The target was an anti-sigma factor antagonist from Streptomycetaceae.

Target sequence: MNLDDLPPDDVDHTSFSARPCVVRTALEADLGGVVSVHGDMDMTAAPAFRQAVDRLVDEGARSLRIDLSGVPFIDSSGLGSLVYGYRRLRDRDGNIVVCGVGPQPARVLRITHLDRILSVEPAGVLRNR

Starting minibinder sequence: PNVMRPETAPIYVAAMKRVIEHVKKNPDESELVRALMNGVKNFPQYFTPEEIELAKRLKKALDAQ

Computed backbone of the complex, before any changes:
């Protein structure tokens, strides 16, 4: 893609908001996997998120809880990684729940209708967060 | 990666079509336009040339504000 109207793609994009997205995992005794994301859920976070999902499923997770309470922004790459998690669990008859959804991710999930295939807990967007 | 698994791509494409229809009606929603443009940059194969041009135009208009 040649974008004459845009500046050259700067490999140093991480310098303006260069905070690595932190993805944490836990596997609970009931085989419920938890993935907690902190930071923008974008192209830089997507590989770590997919790896976290893969690890939990490979270790026996039968469901996933995706905690987005630390995510102020999700883009199309982040959406792709959520869909990846959904498919990984569906292939194993598992369920996925998304929680802690802030204002921007909630709008994106609603507009994309992904809230219809992902179980999204009612957002406490106006709660004490 | 710039290629989605075959089972994931149809869901992603449907989701992005809805984003496109929304930004056509709401071109000033900068976060959604940015999210769309990131998708176009990273996964251009899932967008038509017309959708790519739309995303570029909306991004340029937002940058001019």
């Amino acid at each position: 893609m040649n974008l004459d109207d845009l500046p050259p793609d700067d490999v140093d994009h991480t310098s303006f908001s260069a905070r690595p997205c932190v993805v944490r995992t836990a596997l609970e005794a009931d085989l419920g996997g938890v993935v907690s994301v902190h930071g923008d859920m974008d192209m830089t976070a997507a590989p770590a998120f997919r790896q976290a999902v893969d690890r939990l499923v490979d270790e026996g997770a039968r469901s996933l809880r995706i905690d987005l309470s630390g995510v102020p922004f999700i883009d199309s790459s982040g959406l792709g990684s959520l869909v990846y998690g959904y498919r990984r669990l569906r292939d194993r008859d598992g369920n996925i729940v998304v929680c802690g959804v802030g204002p921007q991710p909630a709008r994106v999930l609603r507009i994309t209708h992904l809230d219809r295939i992902l179980s999204v807990e009612p957002a406490g967007v106006l709660r004490n967060r | 990666p710039n290629v989605m698994r075959p089972e994931t791509a149809p869901i992603y494409v449907a989701a992005m079509k809805r984003v496109i229809e929304h930004v056509k009606k709401n071109p000033d929603e900068s976060e959604l336009v940015r999210a769309l443009m990131n998708g176009v940059k990273n996964f251009p194969q899932y967008f038509t040339p017309e959708e790519i041009e739309l995303a570029k135009r909306l991004k340029k208009a937002l940058d001019a504000q």

Nothing was measured: all structures and effects on binding were computed predictions.

The first design applied E29L/R34M to the starting binder, which served as the initial template. Glu29, in a loop, formed a salt bridge with target Arg107, while Arg34 in helix 2 lay against target Phe73. In predicted binding, the variant was impaired, and both edits were dropped. It could not be placed reliably on the target. Leucine cannot form a salt bridge, which may explain the loss, although neither edit was tested alone.

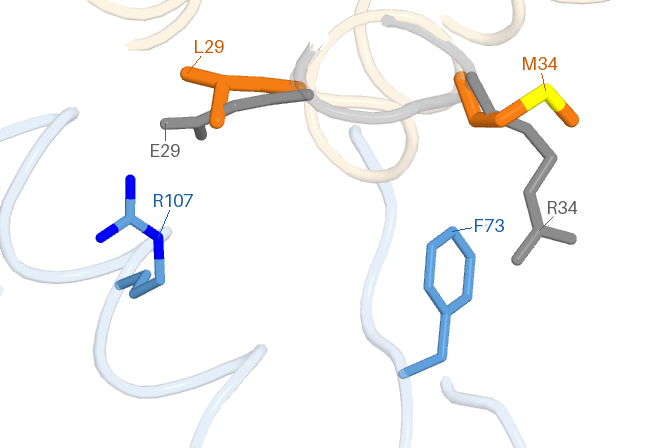
E29L/R34M overlaid on the template's pose, with old side chains in gray, new ones in orange, and target Phe73 and Arg107 in blue. These views use one predicted model apiece and draw its polar contacts as dashes; only those that persist from model to model count as bonds in the text.

The next design carried R5E/E31Q. The binder's loop residue Arg5 rested on target Tyr84, and Glu31 in helix 2 touched target Gln104. When this pair was tried, modelled binding rose, and the design became the template. Glu5 kept the Tyr84 contact and added a salt bridge to target Arg50, Gln31 stayed against Gln104, and binder Asn2 reached target Met43. Reversing the charge near Arg50 was a plausible cause, though this design could not separate the edits.

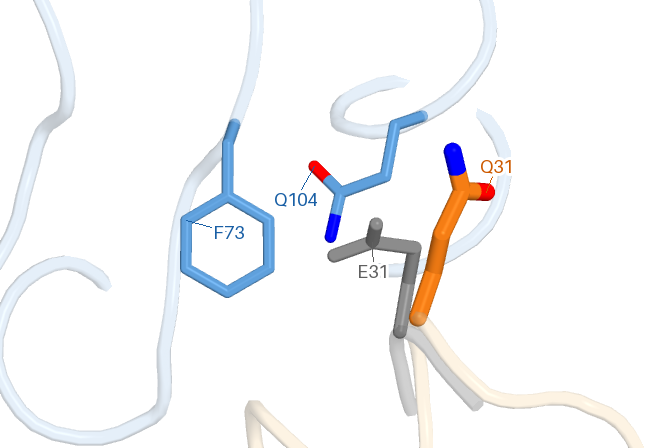
E31Q beside target Phe73 and Gln104.

G39F replaced a glycine in helix 2 whose backbone hydrogen-bonded to target Ser76. Introducing it lowered the predicted affinity sharply, so the template kept Gly39. No dependable bound arrangement emerged. A backbone so close to the target probably left no room for an aromatic ring.

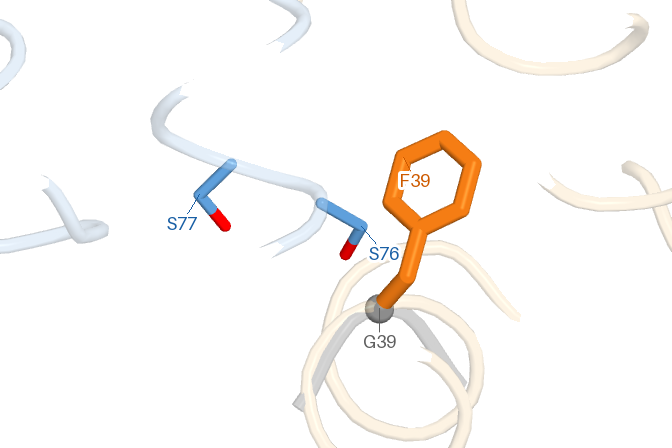
G39F overlaid on the template's pose, with target Ser76 and Ser77.

E29D/N38S shortened two binder side chains: Glu29, the loop partner of target Arg107, and Asn38 in helix 2, which touched and hydrogen-bonded to target Asp75. The prediction placed this design above the template, and both edits were carried forward. Asp29 preserved the salt bridge, while Ser38 bonded to both Asp75 and target Ser76. Packing was lost between binder Ala35 and Asp75, and between binder Phe43 and target Ser77. The added hydrogen bond or a better-placed carboxylate may have outweighed those losses.

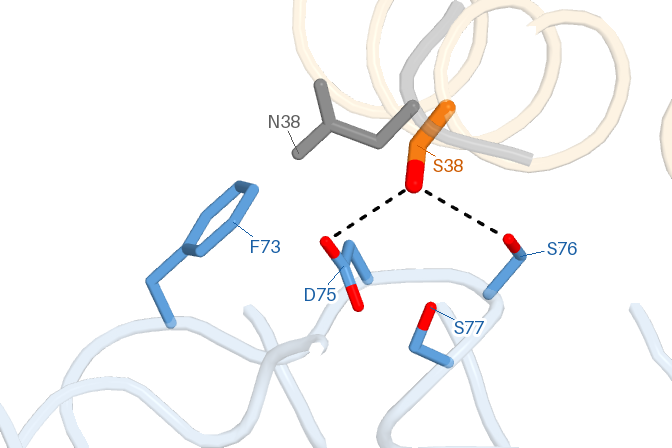
N38S with target Phe73, Asp75, Ser76 and Ser77.

E7Q/I11M altered loop residue Glu7, which lay against target Arg87, and Ile11 in helix 1, which contacted target Val83 and Tyr86. In terms of computed binding, the variant was essentially unchanged, and it was not adopted. Gln7 still met Arg87, and Met11 extended the old contacts to target Ile117. Neither the negative charge nor the branched side chain seemed essential, unless opposing effects cancelled.

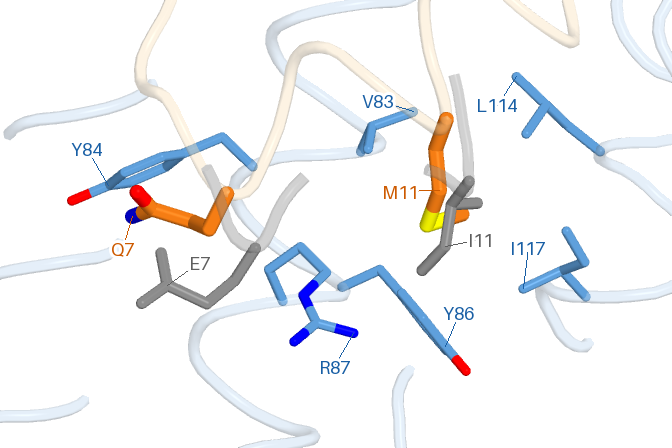
E7Q/I11M among target Val83, Tyr84, Tyr86, Arg87, Leu114 and Ile117.

E5K reversed the charge of the loop glutamate that paired with target Arg50 and leaned on target Tyr84. With this edit, predicted binding dropped, and Glu5 was retained. Lys5 still touched Tyr84, but the salt bridge was gone, as was the hydrogen bond from binder Ser38 to target Ser76. Since the packing survived, charge was the likely difference: Arg50 would attract a carboxylate and repel a lysine.

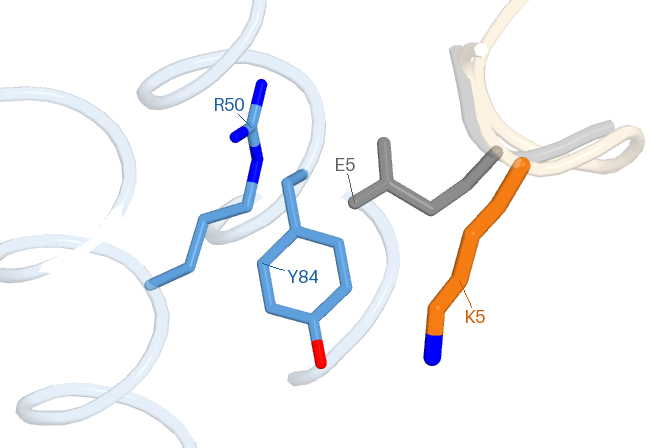
E5K with target Arg50 and Tyr84.

Y12W enlarged an aromatic residue in helix 1, where Tyr12 contacted and hydrogen-bonded to target Ser76. Putting tryptophan there raised the expected affinity greatly, making this design the template. Trp12 still lay against Ser76, now bonded to its backbone, and also reached target Leu79. Nearby, binder Thr8 gained contact with target Gly80. The indole probably suited the site because it combines a hydrogen-bond donor with a broad nonpolar face.

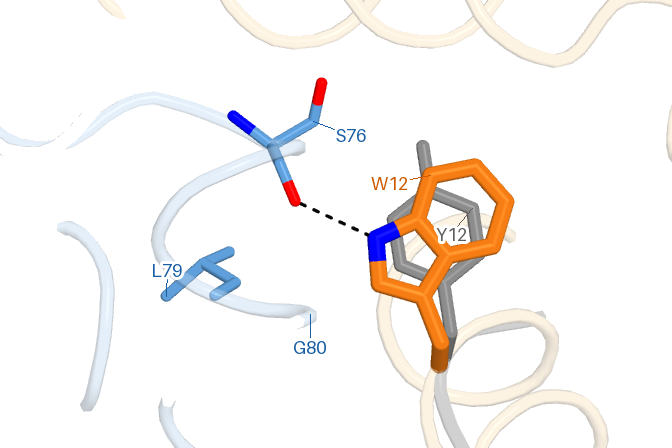
Y12W with target Ser76, Leu79 and Gly80.

M4K/E5R put adjacent positive charges in the loop before helix 1. Met4 had only grazed target Gly80, whereas Glu5 touched target Tyr84 and formed the salt bridge to target Arg50. The design was predicted to fall far below the template and was discarded. The binder shifted, and neither new residue held a lasting contact. Binder Glu7 and Ile11 left target Arg87, and Thr8 left Gly80, although Gln31 gained contact with target Gln104. As with E5K, a positive charge near Arg50 probably hurt, but Lys4 may have contributed.

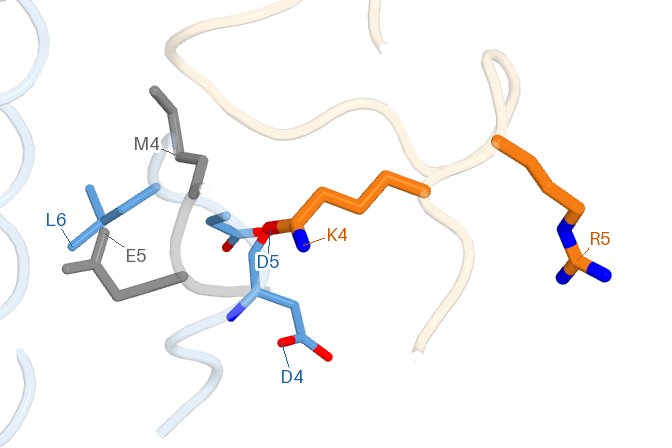
M4K/E5R with the template binder overlaid on the new pose, showing target Asp4, Asp5 and Leu6.

Q31E restored the starting glutamate in helix 2, where Gln31 was then hydrogen-bonded to target Arg107. Predicted binding was about the same for this variant, and Gln31 stayed. Glu31 formed a salt bridge with Arg107, perhaps of little extra value because binder Asp29 already paired with that arginine. The result also suggested that R5E had supplied the earlier gain from R5E/E31Q, although the template had since changed.

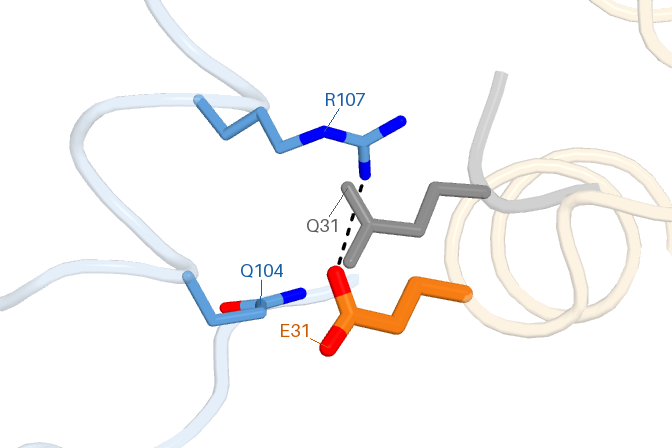
Q31E with target Gln104 and Arg107.

R18K/V33L made a conservative edit in each helix. Arg18 in helix 1 lay against target Thr112 and His113, hydrogen-bonding to His113 and to the Thr112 backbone. Val33 in helix 2 had no persistent partner on the target. When the pair was tried, modelled binding held steady, and the template stood. Lys18 kept the packing without the hydrogen bonds, Leu33 stayed out of the interface, and binder Arg34 gained contact with target Phe73. Those bonds may have offered little advantage over bonds to water.

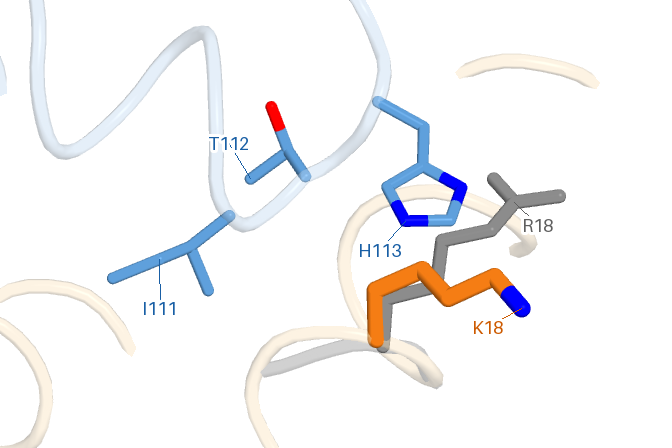
R18K with target Ile111, Thr112 and His113.

R18A/L32M cut the same arginine, the partner of target Thr112 and His113, back to a methyl group. It also replaced Leu32 in helix 2, which touched target Ile111. Introducing these edits left the predicted affinity roughly where it was, and neither was kept. Ala18 touched only Thr112, while Met32 contacted target Val108 as well as Ile111. Arg18 again appeared dispensable, though the methionine's longer reach could have masked a loss.

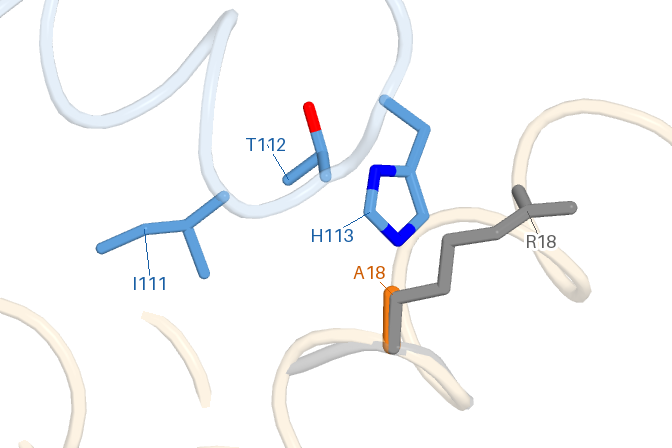
R18A with target Ile111, Thr112 and His113.

M4Y placed an aromatic ring in the binder's first loop, where Met4 brushed target Gly80. The calculation ranked the design below the template, so Met4 remained. Tyr4 and binder Trp12 both settled against Gly80, but the binder moved, Thr8 lost that contact, and Glu5 parted from target Arg50. Accommodating the rigid ring seemed to cost a salt bridge worth more than the new packing.

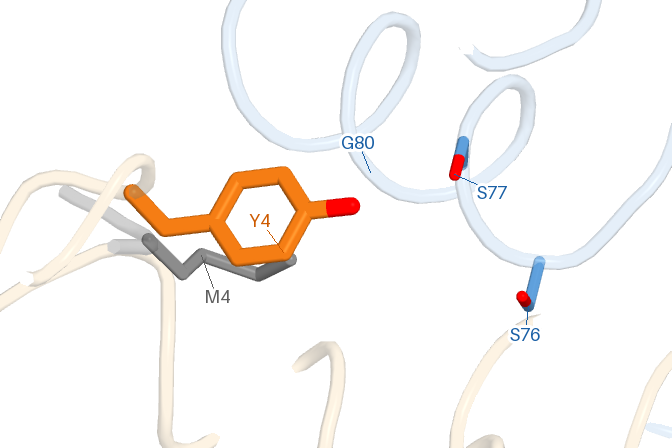
M4Y with target Ser76, Ser77 and Gly80.

T48D added a negative charge at Thr48, a binder loop residue with no sustained target contact. As for predicted binding, the variant was much the same as the template, which was retained. Asp48 found no partner either, so the position was presumably too remote for this edit to matter.

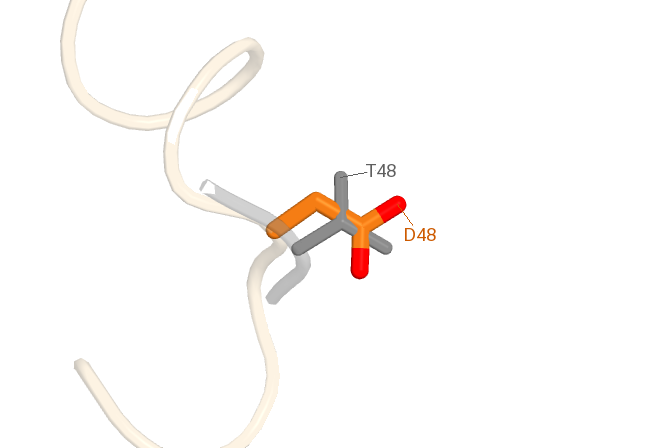
T48D, with no target residue near enough to draw.

W12N substituted a small amide for the helix 1 tryptophan that lay against target Ser76 and Leu79 and bonded to the Ser76 backbone. On this substitution, computed binding fell steeply, and Trp12 was kept. Asn12 touched only target Val83. Binder Gly39 lost its bond to Ser76, while Thr8 and Ile11 separated from target Gly80 and Arg87, respectively. New contacts from binder Glu7 to Arg87 and from Gln31 to target Gln104 evidently did not compensate. The large ring probably helped seat both helices.

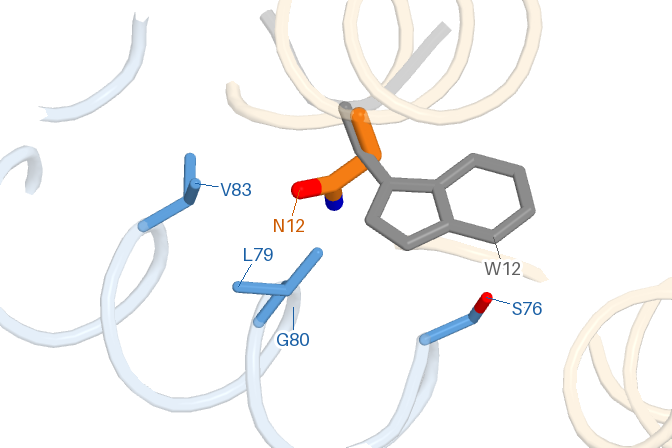
W12N with target Ser76, Leu79, Gly80 and Val83.

A35V enlarged a helix 2 alanine whose backbone hydrogen-bonded to target Ser76. Introducing valine raised the predicted affinity, and the design became the template. In place of that bond, Val35 fitted against target Asp75 and Ser76. Binder Gln31 and Arg34 gained contact with target Gln104 and Phe73, respectively, and Ser38 traded its bond to Asp75 for one to the Ser76 backbone. Binder Arg18 lost its bond to the backbone of target Thr112. The branched side chain likely filled space that alanine had left open.

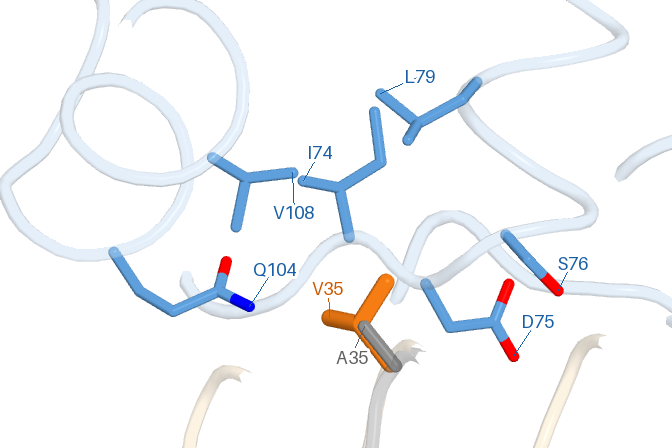
A35V among target Ile74, Asp75, Ser76, Leu79, Gln104 and Val108.

N2S shortened a loop residue near the binder's amino terminus, where Asn2 rested on target Met43. The prediction put the design about level with the template, and Asn2 was retained. Ser2 made only glancing contact with Met43, suggesting that this peripheral interaction contributed little.

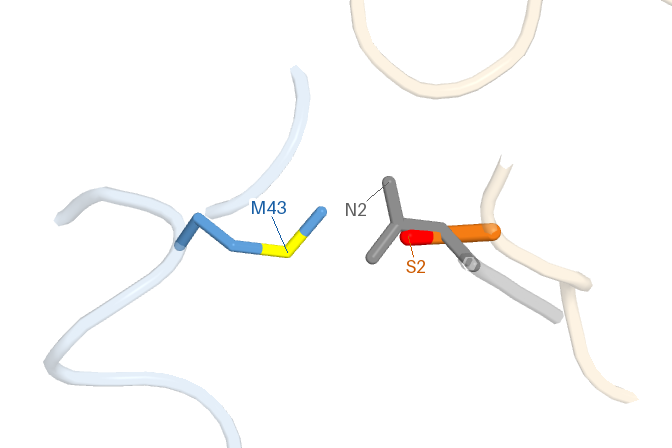
N2S beside target Met43.

The best design overall carried R5E/Y12W/E29D/E31Q/A35V/N38S. It was predicted to bind far better than the starting binder, and its interface was modelled with confidence.

Final sequence: PNVMEPETAPIWVAAMKRVIEHVKKNPDDSQLVRVLMSGVKNFPQYFTPEEIELAKRLKKALDAQ

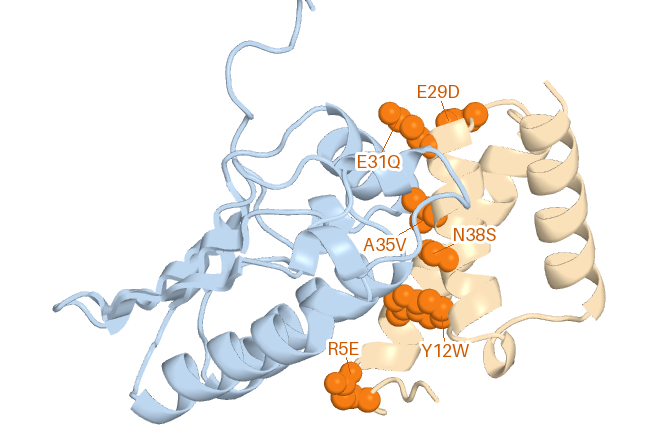
The final complex, with the target in pale blue, the binder in pale orange, and side chains differing from the start as orange spheres.

Overall, the predictions favored a binder fitted closely around target Ser76. In helix 1, this meant a large aromatic residue at position 12, with tryptophan reaching target Leu79 and bonding to the Ser76 backbone. In helix 2, it meant a compact nonpolar valine at 35 and a glycine at 39. Serine at 38 was favored together with aspartate at 29, whose salt bridge to target Arg107 argued for keeping an acid there. The clearest charge preference was for glutamate at binder position 5, opposite target Arg50.

Binder positions 11 and 32 accepted methionine against nonpolar target residues, and positions 2, 7, 18, 31, 33 and 48 tolerated the edits tried. The predictions disfavored a positive charge at 5, a small polar residue at 12, an aromatic ring at 4 or 39, and the joint replacement of the charged residues at 29 and 34 with nonpolar ones.